A minibinder against 8-oxo-dGTP diphosphatase

The surface covered by this 76-residue minibinder was a patch of strands and flanking loops on 8-oxo-dGTP diphosphatase from Succinatimonas hippei. Two binder helices lay across it. All structures and binding outcomes here came from computational prediction, not measurement.

Target sequence: MDKKLVRVSAALIVKNKSFLAALRPVNKKLGGFWELPGGKVEPNEDPKDTCIREIREELNCNIKVNDKITVCTFDYPDFILQMDVFECELIKDNYPSLIEHSALQWVNAQNIFDFKWVPADRDFLPLIKEKYLL

Starting binder: QKLYDDGGIVSREEFLEILLEFEKWLKEQFKKATTEEEAEKWFELQRFYAKFAEKYVDGQDLTLEEYQEMLKVINQ

Here is the predicted structure of the unmutated complex.
Amino acid sequence: MDKKLVRVSAALIVKNKSFLAALRPVNKKLGGFWELPGGKVEPNEDPKDTCIREIREELNCNIKVNDKITVCTFDYPDFILQMDVFECELIKDNYPSLIEHSALQWVNAQNIFDFKWVPADRDFLPLIKEKYLL
Amino acid sequence: QKLYDDGGIVSREEFLEILLEFEKWLKEQFKKATTEEEAEKWFELQRFYAKFAEKYVDGQDLTLEEYQEMLKVINQ
């Protein structure tokens, strides 16, 4: 049997040459690793709408979703992850809330490689640094 | 020579417990933040927490002094 494909949308929320990273709870799968916030695409849901919905749920923020930056595929033991990464902006002066994640941090060019990133996010970090953080 | 830390090492179980308690406390403090100054303090507290969360997942030990430091933050 083929592995299940899990579709995910992730939001690169850009502000002041920084982006928002979220820390997974230490007692969850990949706990204590940093990730872009986001979640599973629901049946019949547009991946951009997934970003909007998940950011409201996880961060209590409203975002504008711009163009897709990249598509990332990662082969986990039990499933294949396919992640769309979208450039996003906070609408107005929203402050992100800590709801599902254990911590939030703004990542800049100087500290981006100091974070312990989930495996799926690692390959596109140099692209993000070049395009958004310099 | 003197490589022994008089502060001791907190068990893995106690390390996890203080991390979970700190996370719960952080979420309650966040609900109270309403200004930019409070938001900045909130990010500083999260940075403080994250340092220990990363130590935990990397298999590093928490010292009794570090454990007490975390407790001081929660009890303020």
């Amino acid at each position: 049997m083929d592995k299940k494909l899990v579709r995910v949308s992730a939001a690169l929320i850009v502000k002041n040459k920084s982006f928002l990273a979220a820390l997974r709870p230490v007692n969850k799968k990949l706990g204590g690793f940093w990730e872009l916030p986001g979640g599973k695409v629901e049946p019949n849901e547009d991946p951009k709408d997934t970003c909007i919905r998940e950011i409201r749920e996880e961060l209590n923020c409203n975002i504008k979703v711009n163009d897709k930056i990249t598509v990332c595929t990662f082969d986990y033991p039990d499933f294949i992850l396919q992640m769309d990464v979208f450039e996003c902006e906070l609408i107005k002066d929203n402050y992100p809330s800590l709801i599902e994640h254990s911590a939030l941090q703004w990542v800049n060019a100087q500290n981006i490689f100091d974070f312990k990133w989930v495996p799926a996010d690692r390959d596109f970090l140099p692209l993000i640094k070049e395009k958004y953080l310099l | 020579q003197k490589l022994y830390d008089d502060g001791g090492i907190v068990s893995r179980e106690e390390f996890l417990e203080i991390l979970l308690e700190f996370e719960k406390w952080l979420k309650e403090q966040f609900k109270k933040a309403t200004t930019e100054e409070e938001a900045e303090k909130w990010f500083e507290l999260q940075r403080f927490y994250a340092k220990f969360a990363e130590k935990y997942v990397d298999g590093q030990d928490l010292t009794l002094e570090e454990y007490q430091e975390m407790l001081k933050v929660i009890n303020q």

Each variant was built on the baseline, the best design up to that point. Mutated residues always belong to the binder, and the partners they touch to the target.

The first variant put lysine in place of Glu23, glutamate in place of Phe43 and glutamine in place of Glu54. Glu23, on the first helix, had hydrogen-bonded to target Ser102. On the second helix, Phe43 had rested against Leu104, Gln105 and Trp106, and Glu54 had hydrogen-bonded to Trp34. Next to the baseline, the variant was predicted to bind far worse, and it could not be placed reliably. Charging an aromatic packing site may have hurt, but no mutation was isolated.

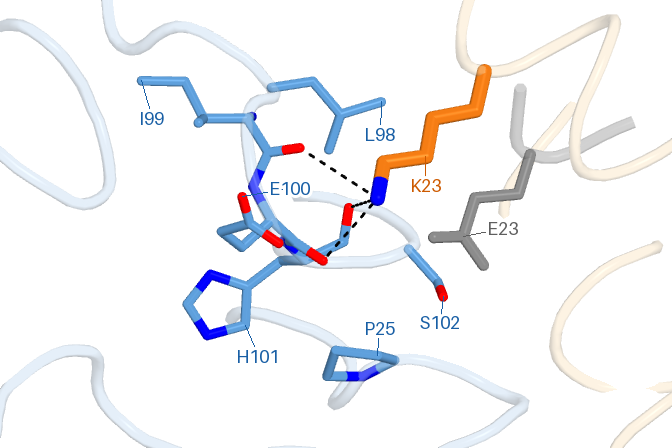
Lysine in place of Glu23 near target Ser102, with the old side chain gray, the new one orange and target residues blue. Only one of the repeated predictions is pictured each time, with dashes for its possible hydrogen bonds; only those that persist from model to model count as bonds in the text.

Next came aspartate in place of Glu36, which touched target Tyr95, and arginine in place of Gln46, which lay against Ala103 and hydrogen-bonded to the Leu104 backbone. Expected binding was much weaker than the baseline's, with no dependable pose. Arginine may have been too long to sit against that strand.

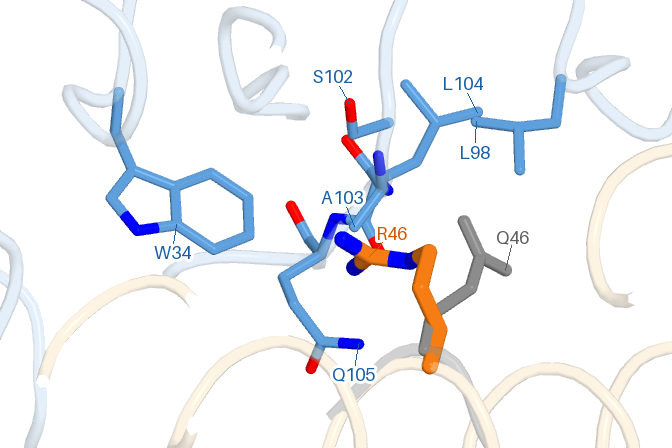
Arginine in place of Gln46, laid onto the earlier pose, near target Ala103 and Leu104.

Aspartate in place of Leu20, methionine in place of Lys27 and arginine in place of Ala53 came together. Leu20 had touched target Asn27, Lys27 had contacted Leu98 and hydrogen-bonded to the Ile99 backbone, and Ala53 had grazed Leu23 and Val26. These mutations produced far looser predicted binding and an uncertain placement. Methionine cannot supply lysine's hydrogen bond, one possible cause.

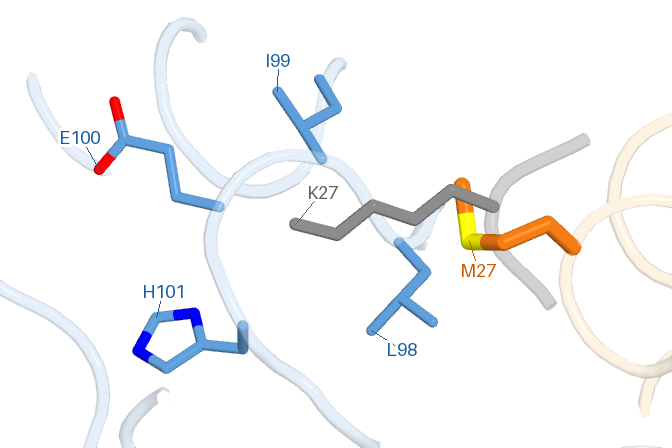
Methionine in place of Lys27, near target Leu98 and Ile99.

Valine in place of Gln46, the partner of target Ala103 and Leu104, was tried alone. Its predicted affinity trailed the baseline's by a wide margin, and no convincing complex emerged. Valine's branched, nonpolar side chain cannot hydrogen-bond to the strand, which probably mattered.

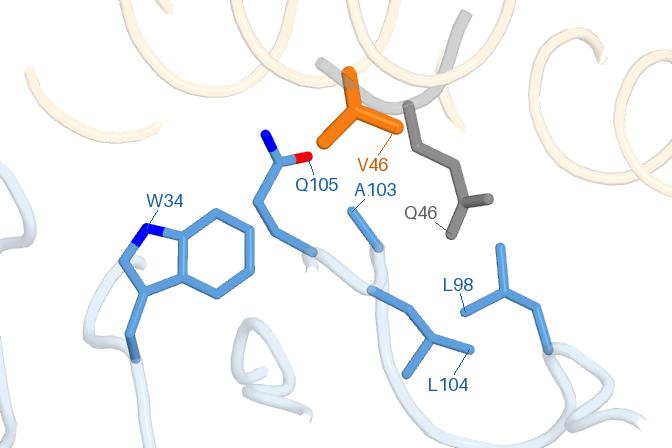
Valine in place of Gln46, near target Ala103 and Leu104.

The same valine was combined with histidine in place of Lys27, beside target Leu98 and Ile99, and glutamine in place of Val57, which touched Gly32 and Lys116. Modelled binding was much weaker and the pose unresolved. The valine alone could have accounted for that.

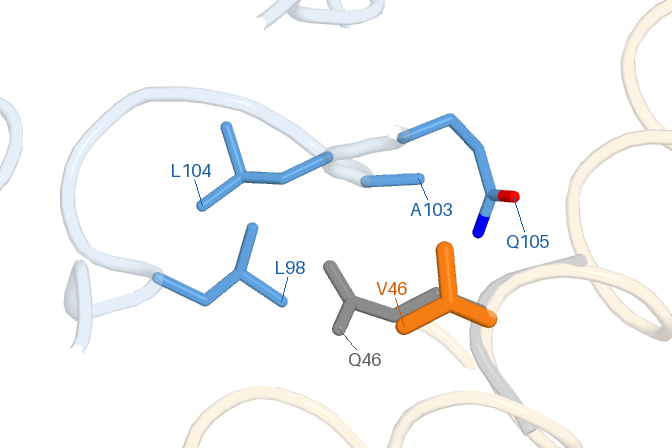
Valine in place of Gln46, laid onto the earlier pose, near target Leu98, Ala103 and Leu104.

Alanine in place of Leu19, which brushed target Val26, accompanied aspartate in place of Tyr49, which covered Leu23 and Ser102. This variant was predicted to bind far worse than the baseline and had no trustworthy pose. Replacing a ring with a short carboxylate beside a leucine seemed the likelier problem.

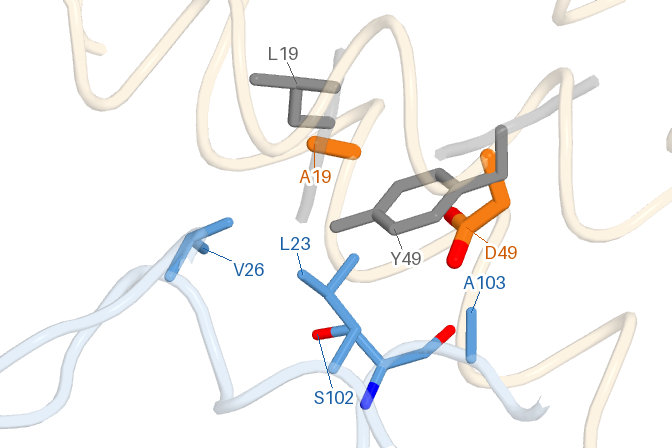
Aspartate in place of Tyr49 and alanine in place of Leu19, near target Leu23, Val26 and Ser102.

Asparagine in place of Leu20, next to target Asn27, was paired with threonine in place of Arg47, which lay along Gln105 and hydrogen-bonded to it. Binding was expected to be weaker than the baseline's. Thr47 kept a hydrogen bond without the packing, Asn20 made no lasting contact, and binder Val57 traded Lys116 for Val26. Reduced packing plausibly explained the decline.

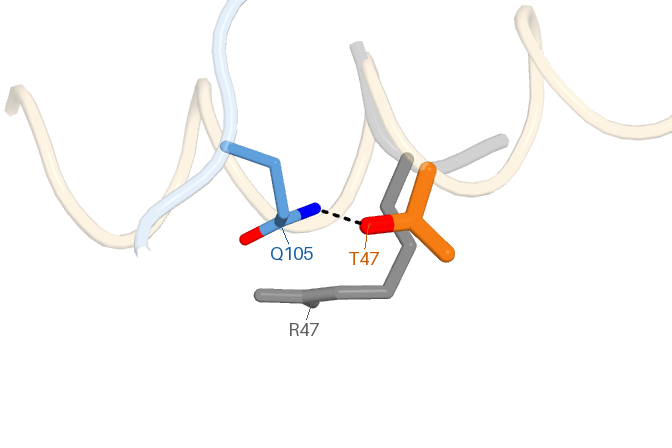
Threonine in place of Arg47, beside target Gln105.

Another variant had phenylalanine in place of Leu20, alanine in place of Trp42 and aspartate in place of Glu54, whose respective partners had been target Asn27, Leu98 and Trp34. It produced far looser computed binding. Without a reliable pose, the cause remained unclear.

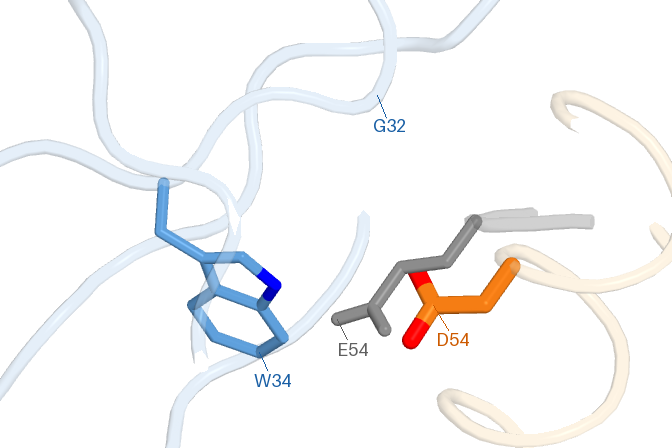
Aspartate in place of Glu54, near target Gly32 and Trp34.

Phenylalanine in place of Ala39 enlarged a second-helix residue that scarcely reached target Tyr95. Its predicted affinity roughly equalled the baseline's. The ring did settle against Tyr95, but apparently to no net benefit, and it was not kept.

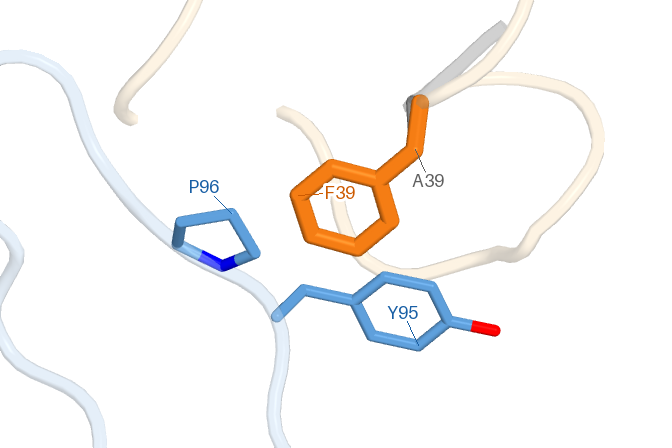
Phenylalanine in place of Ala39, near target Tyr95 and Pro96.

Leucine in place of Ala39 altered the same marginal contact with target Tyr95. Predicted binding was stronger, and this became the baseline. Leu39 nestled against Tyr95, while binder Tyr56 and Val57 gained contact with Val26. Binder Arg47 lost its packing on Gln105, and Val57 left Lys116. Since phenylalanine also reached Tyr95, leucine's advantage probably lay in its smaller, more adaptable shape.

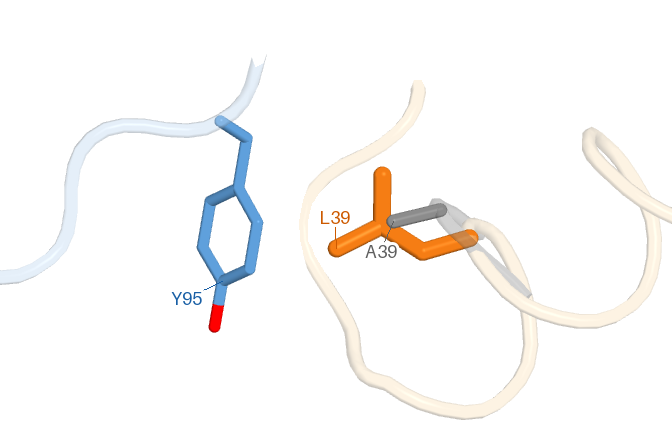
Leucine in place of Ala39, beside target Tyr95.

Serine in place of Glu23 and tryptophan in place of Glu54 changed the hydrogen-bond partners of target Ser102 and Trp34. Against the new baseline, the variant was predicted to bind far worse, with no settled placement. Serine's short reach or tryptophan's bulk could have been responsible.

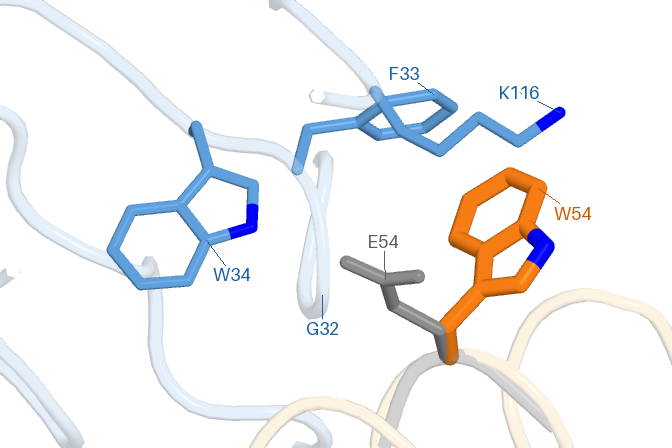
Tryptophan in place of Glu54, near target Gly32, Trp34 and Lys116.

Serine in place of Gln46 shortened a residue now touching target Leu98 as well as Ala103 and the Leu104 backbone. Expected binding was weaker than the baseline's. Serine kept Ala103 and the backbone hydrogen bond but lost Leu98. Binder Arg47 lost its hydrogen bond to Gln105 and Tyr56 left Val26, though new contacts formed elsewhere. Taken with valine, this suggested that the position needed both polarity and reach.

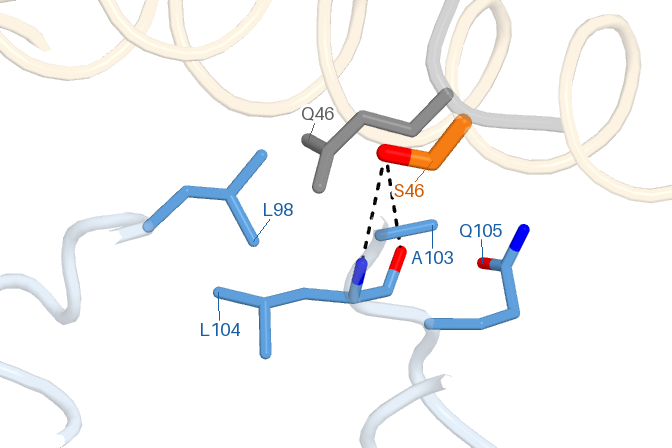
Serine in place of Gln46, near target Leu98, Ala103 and Leu104.

Phenylalanine in place of Leu16, which skimmed target Val26, came with leucine in place of Tyr56, which leaned on it. The pair produced looser predicted binding. Both new residues touched Val26, Phe16 also reached Asn27, and binder Val57 exchanged Val26 for Phe33. These contacts did not explain the decline.

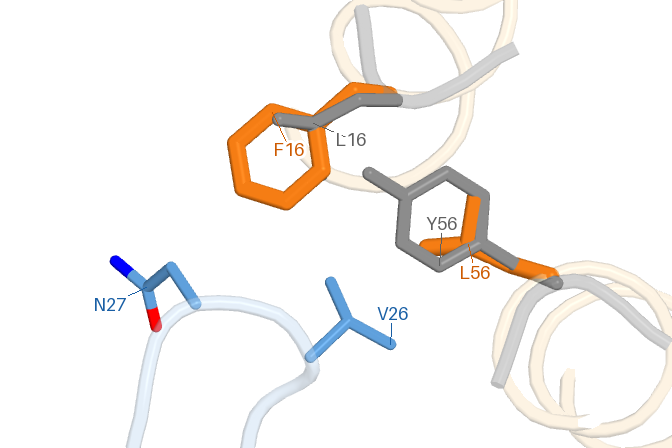
Phenylalanine in place of Leu16 and leucine in place of Tyr56, near target Val26 and Asn27.

Proline in place of Trp42, beside target Leu98, was combined with tyrosine in place of Phe43, on the strand from Leu104 to Trp106. Predicted affinity fell far below the baseline's, and the pose was unreliable. Proline probably disrupted the helix, though the added hydroxyl could also have interfered.

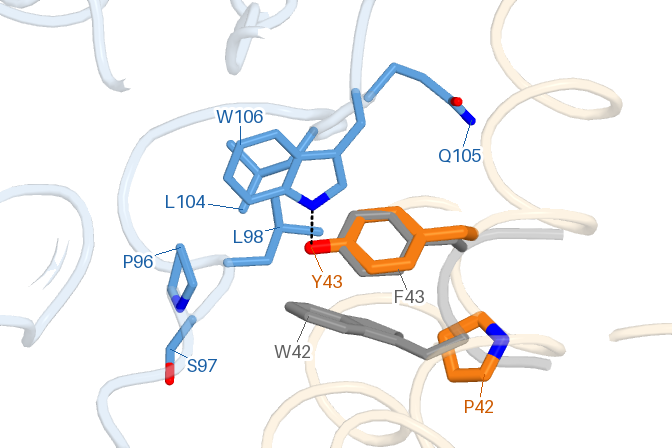
Tyrosine in place of Phe43 and proline in place of Trp42, near target Leu98, Leu104 and Trp106.

Glutamine in place of Leu26, on the first helix and just within reach of target Leu98 and Ser102, came with glutamate in place of Trp42, which rested on Leu98. Modelled binding was stronger, and both were carried forward. Gln26 hydrogen-bonded to the Ser102 backbone, while Glu42 had no persistent partner. Binder Phe30 gained Leu98 and Leu104, perhaps using room the tryptophan had vacated. Binder Phe43 lost its packing on Gln105, and Glu54 exchanged Trp34 for Lys116.

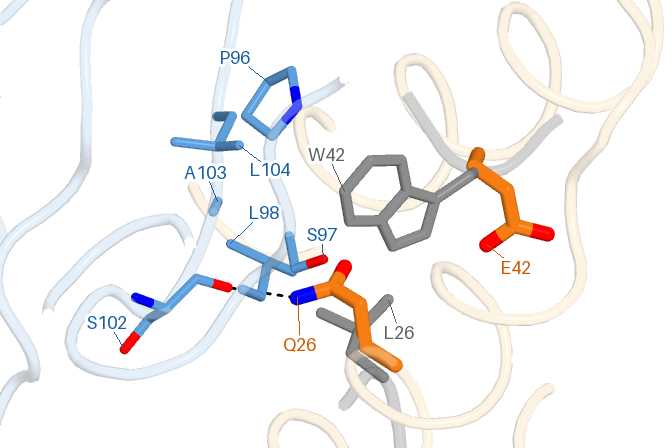
Glutamine in place of Leu26 and glutamate in place of Trp42, near target Leu98 and Ser102.

Histidine in place of Trp25, leucine in place of Gln26 and methionine in place of Phe30 followed. Trp25 had no regular partner, Gln26 held the target Ser102 backbone, and Phe30 spanned Pro96 to Leu98 and Leu104. The variant was predicted to bind better and became the baseline. His25 stayed clear of the target, the restored Leu26 only grazed it, and Met30 touched just Leu98. These sparser contacts did not explain the gain, but Gln26's hydrogen bond was evidently dispensable.

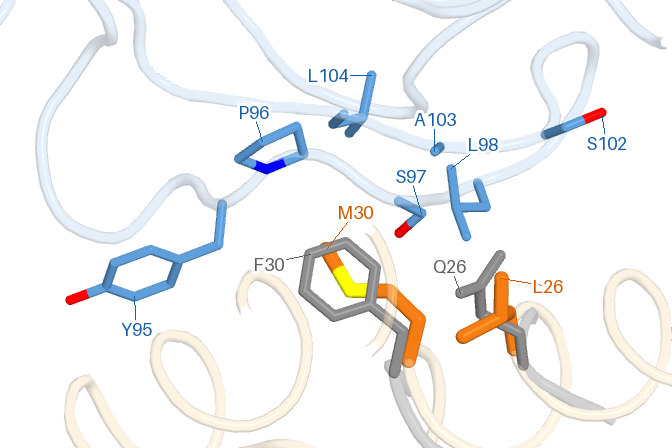
Methionine in place of Phe30 and leucine in place of Gln26, near target Pro96, Leu98 and Ser102.

Tyrosine in place of Leu26, glutamate in place of Gln46 and isoleucine in place of Val57 came next. Leu26 had brushed target Leu98 and Ser102, Gln46 had held Leu98, Ala103 and Leu104, and Val57 had touched Val26 and Gly32. Expected binding was far weaker than the baseline's. Tyr26 gained Leu98 packing and a hydrogen bond to the Ser102 backbone, Glu46 kept glutamine's partners, and Ile57 met Gly31 to Phe33 and Lys116. However, binder Leu19 left Val26, Leu39 left Tyr95, and Phe43 lost its backbone hydrogen bond to Gln105. Added bulk may have shifted the helices, or the charge at 46 may have been costly to bury.

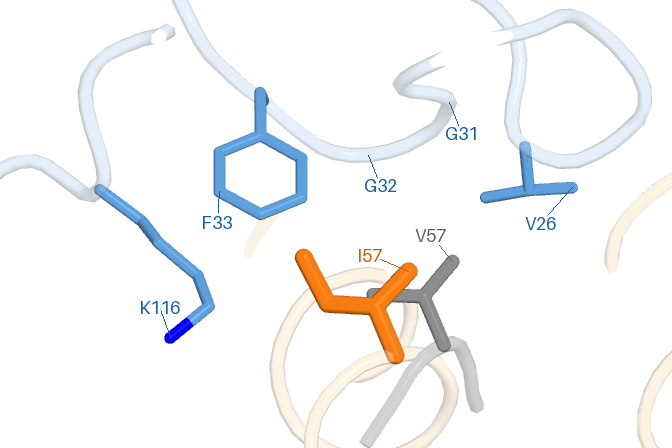
Isoleucine in place of Val57, near target Val26, Gly32, Phe33 and Lys116.

Tryptophan in place of Met30, which touched target Leu98, produced looser predicted binding than the baseline. The indole contacted Tyr95, Ser97 and Leu98 and hydrogen-bonded to the Pro96 backbone, and binder Phe43 gained Tyr95. But binder Gln46 lost Leu98, suggesting that the large ring disturbed neighbouring packing.

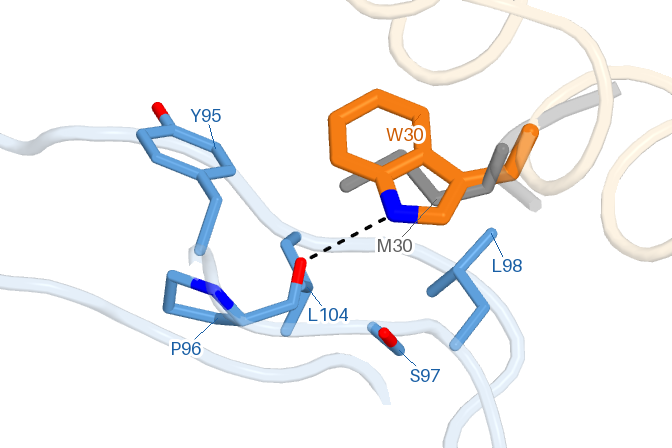
Tryptophan in place of Met30, near target Tyr95, Pro96, Ser97 and Leu98.

Valine in place of Glu54, by then resting against target Lys116, conferred a predicted affinity about equal to the baseline's and was not kept. Valine made only glancing contact with Gly32 and Lys116, so the glutamate seemed to contribute little in this background.

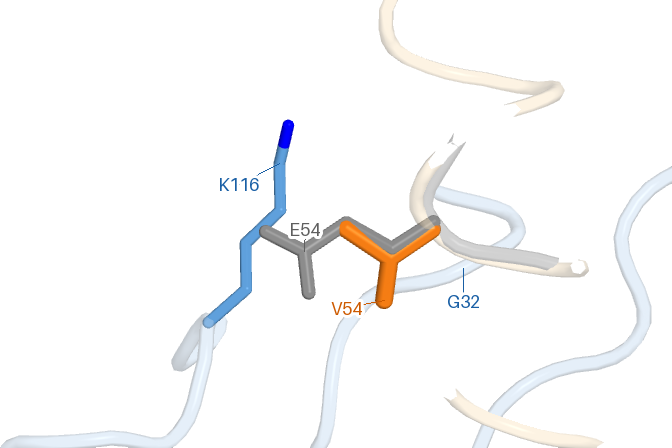
Valine in place of Glu54, near target Gly32 and Lys116.

The best design carried histidine in place of Trp25, methionine in place of Phe30, leucine in place of Ala39 and glutamate in place of Trp42. It was predicted to bind far better than the start, with a confidently modelled interface.

Final binder: QKLYDDGGIVSREEFLEILLEFEKHLKEQMKKATTEEELEKEFELQRFYAKFAEKYVDGQDLTLEEYQEMLKVINQ

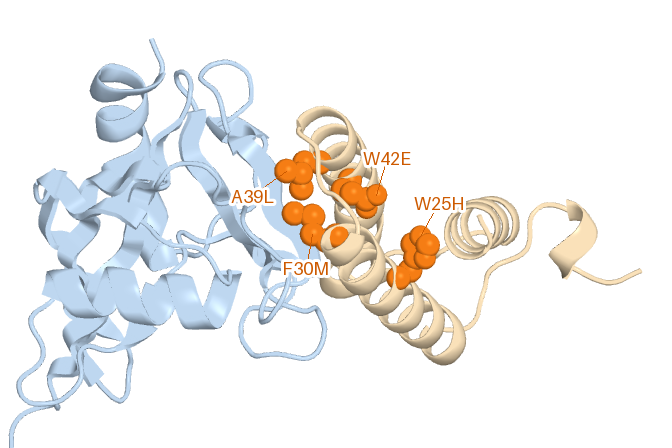
The final complex, with the target pale blue, the binder pale orange and side chains differing from the start as orange spheres.

The predictions favored a neutral, polar glutamine at binder position 46, able to hydrogen-bond to the target Leu104 backbone while reaching Leu98, and a medium-sized aliphatic leucine at 39 against Tyr95. At 30, flexible methionine suited Leu98 better than tryptophan. The favored design also kept aromatic Phe43 on target Leu104 and Trp106 and Tyr49 on Leu23, hydrogen bonds from binder Glu23 to Ser102 and Lys27 to the Ile99 backbone, and salt bridges from binder Glu36 to Lys15 and Asp58 to Lys116, though none was tested alone. Position 42 needed no aromatic ring, and 54 tolerated valine. The predictions argued against short side chains at 46, probably against proline within the second helix, and against adding bulk merely to touch more of the target.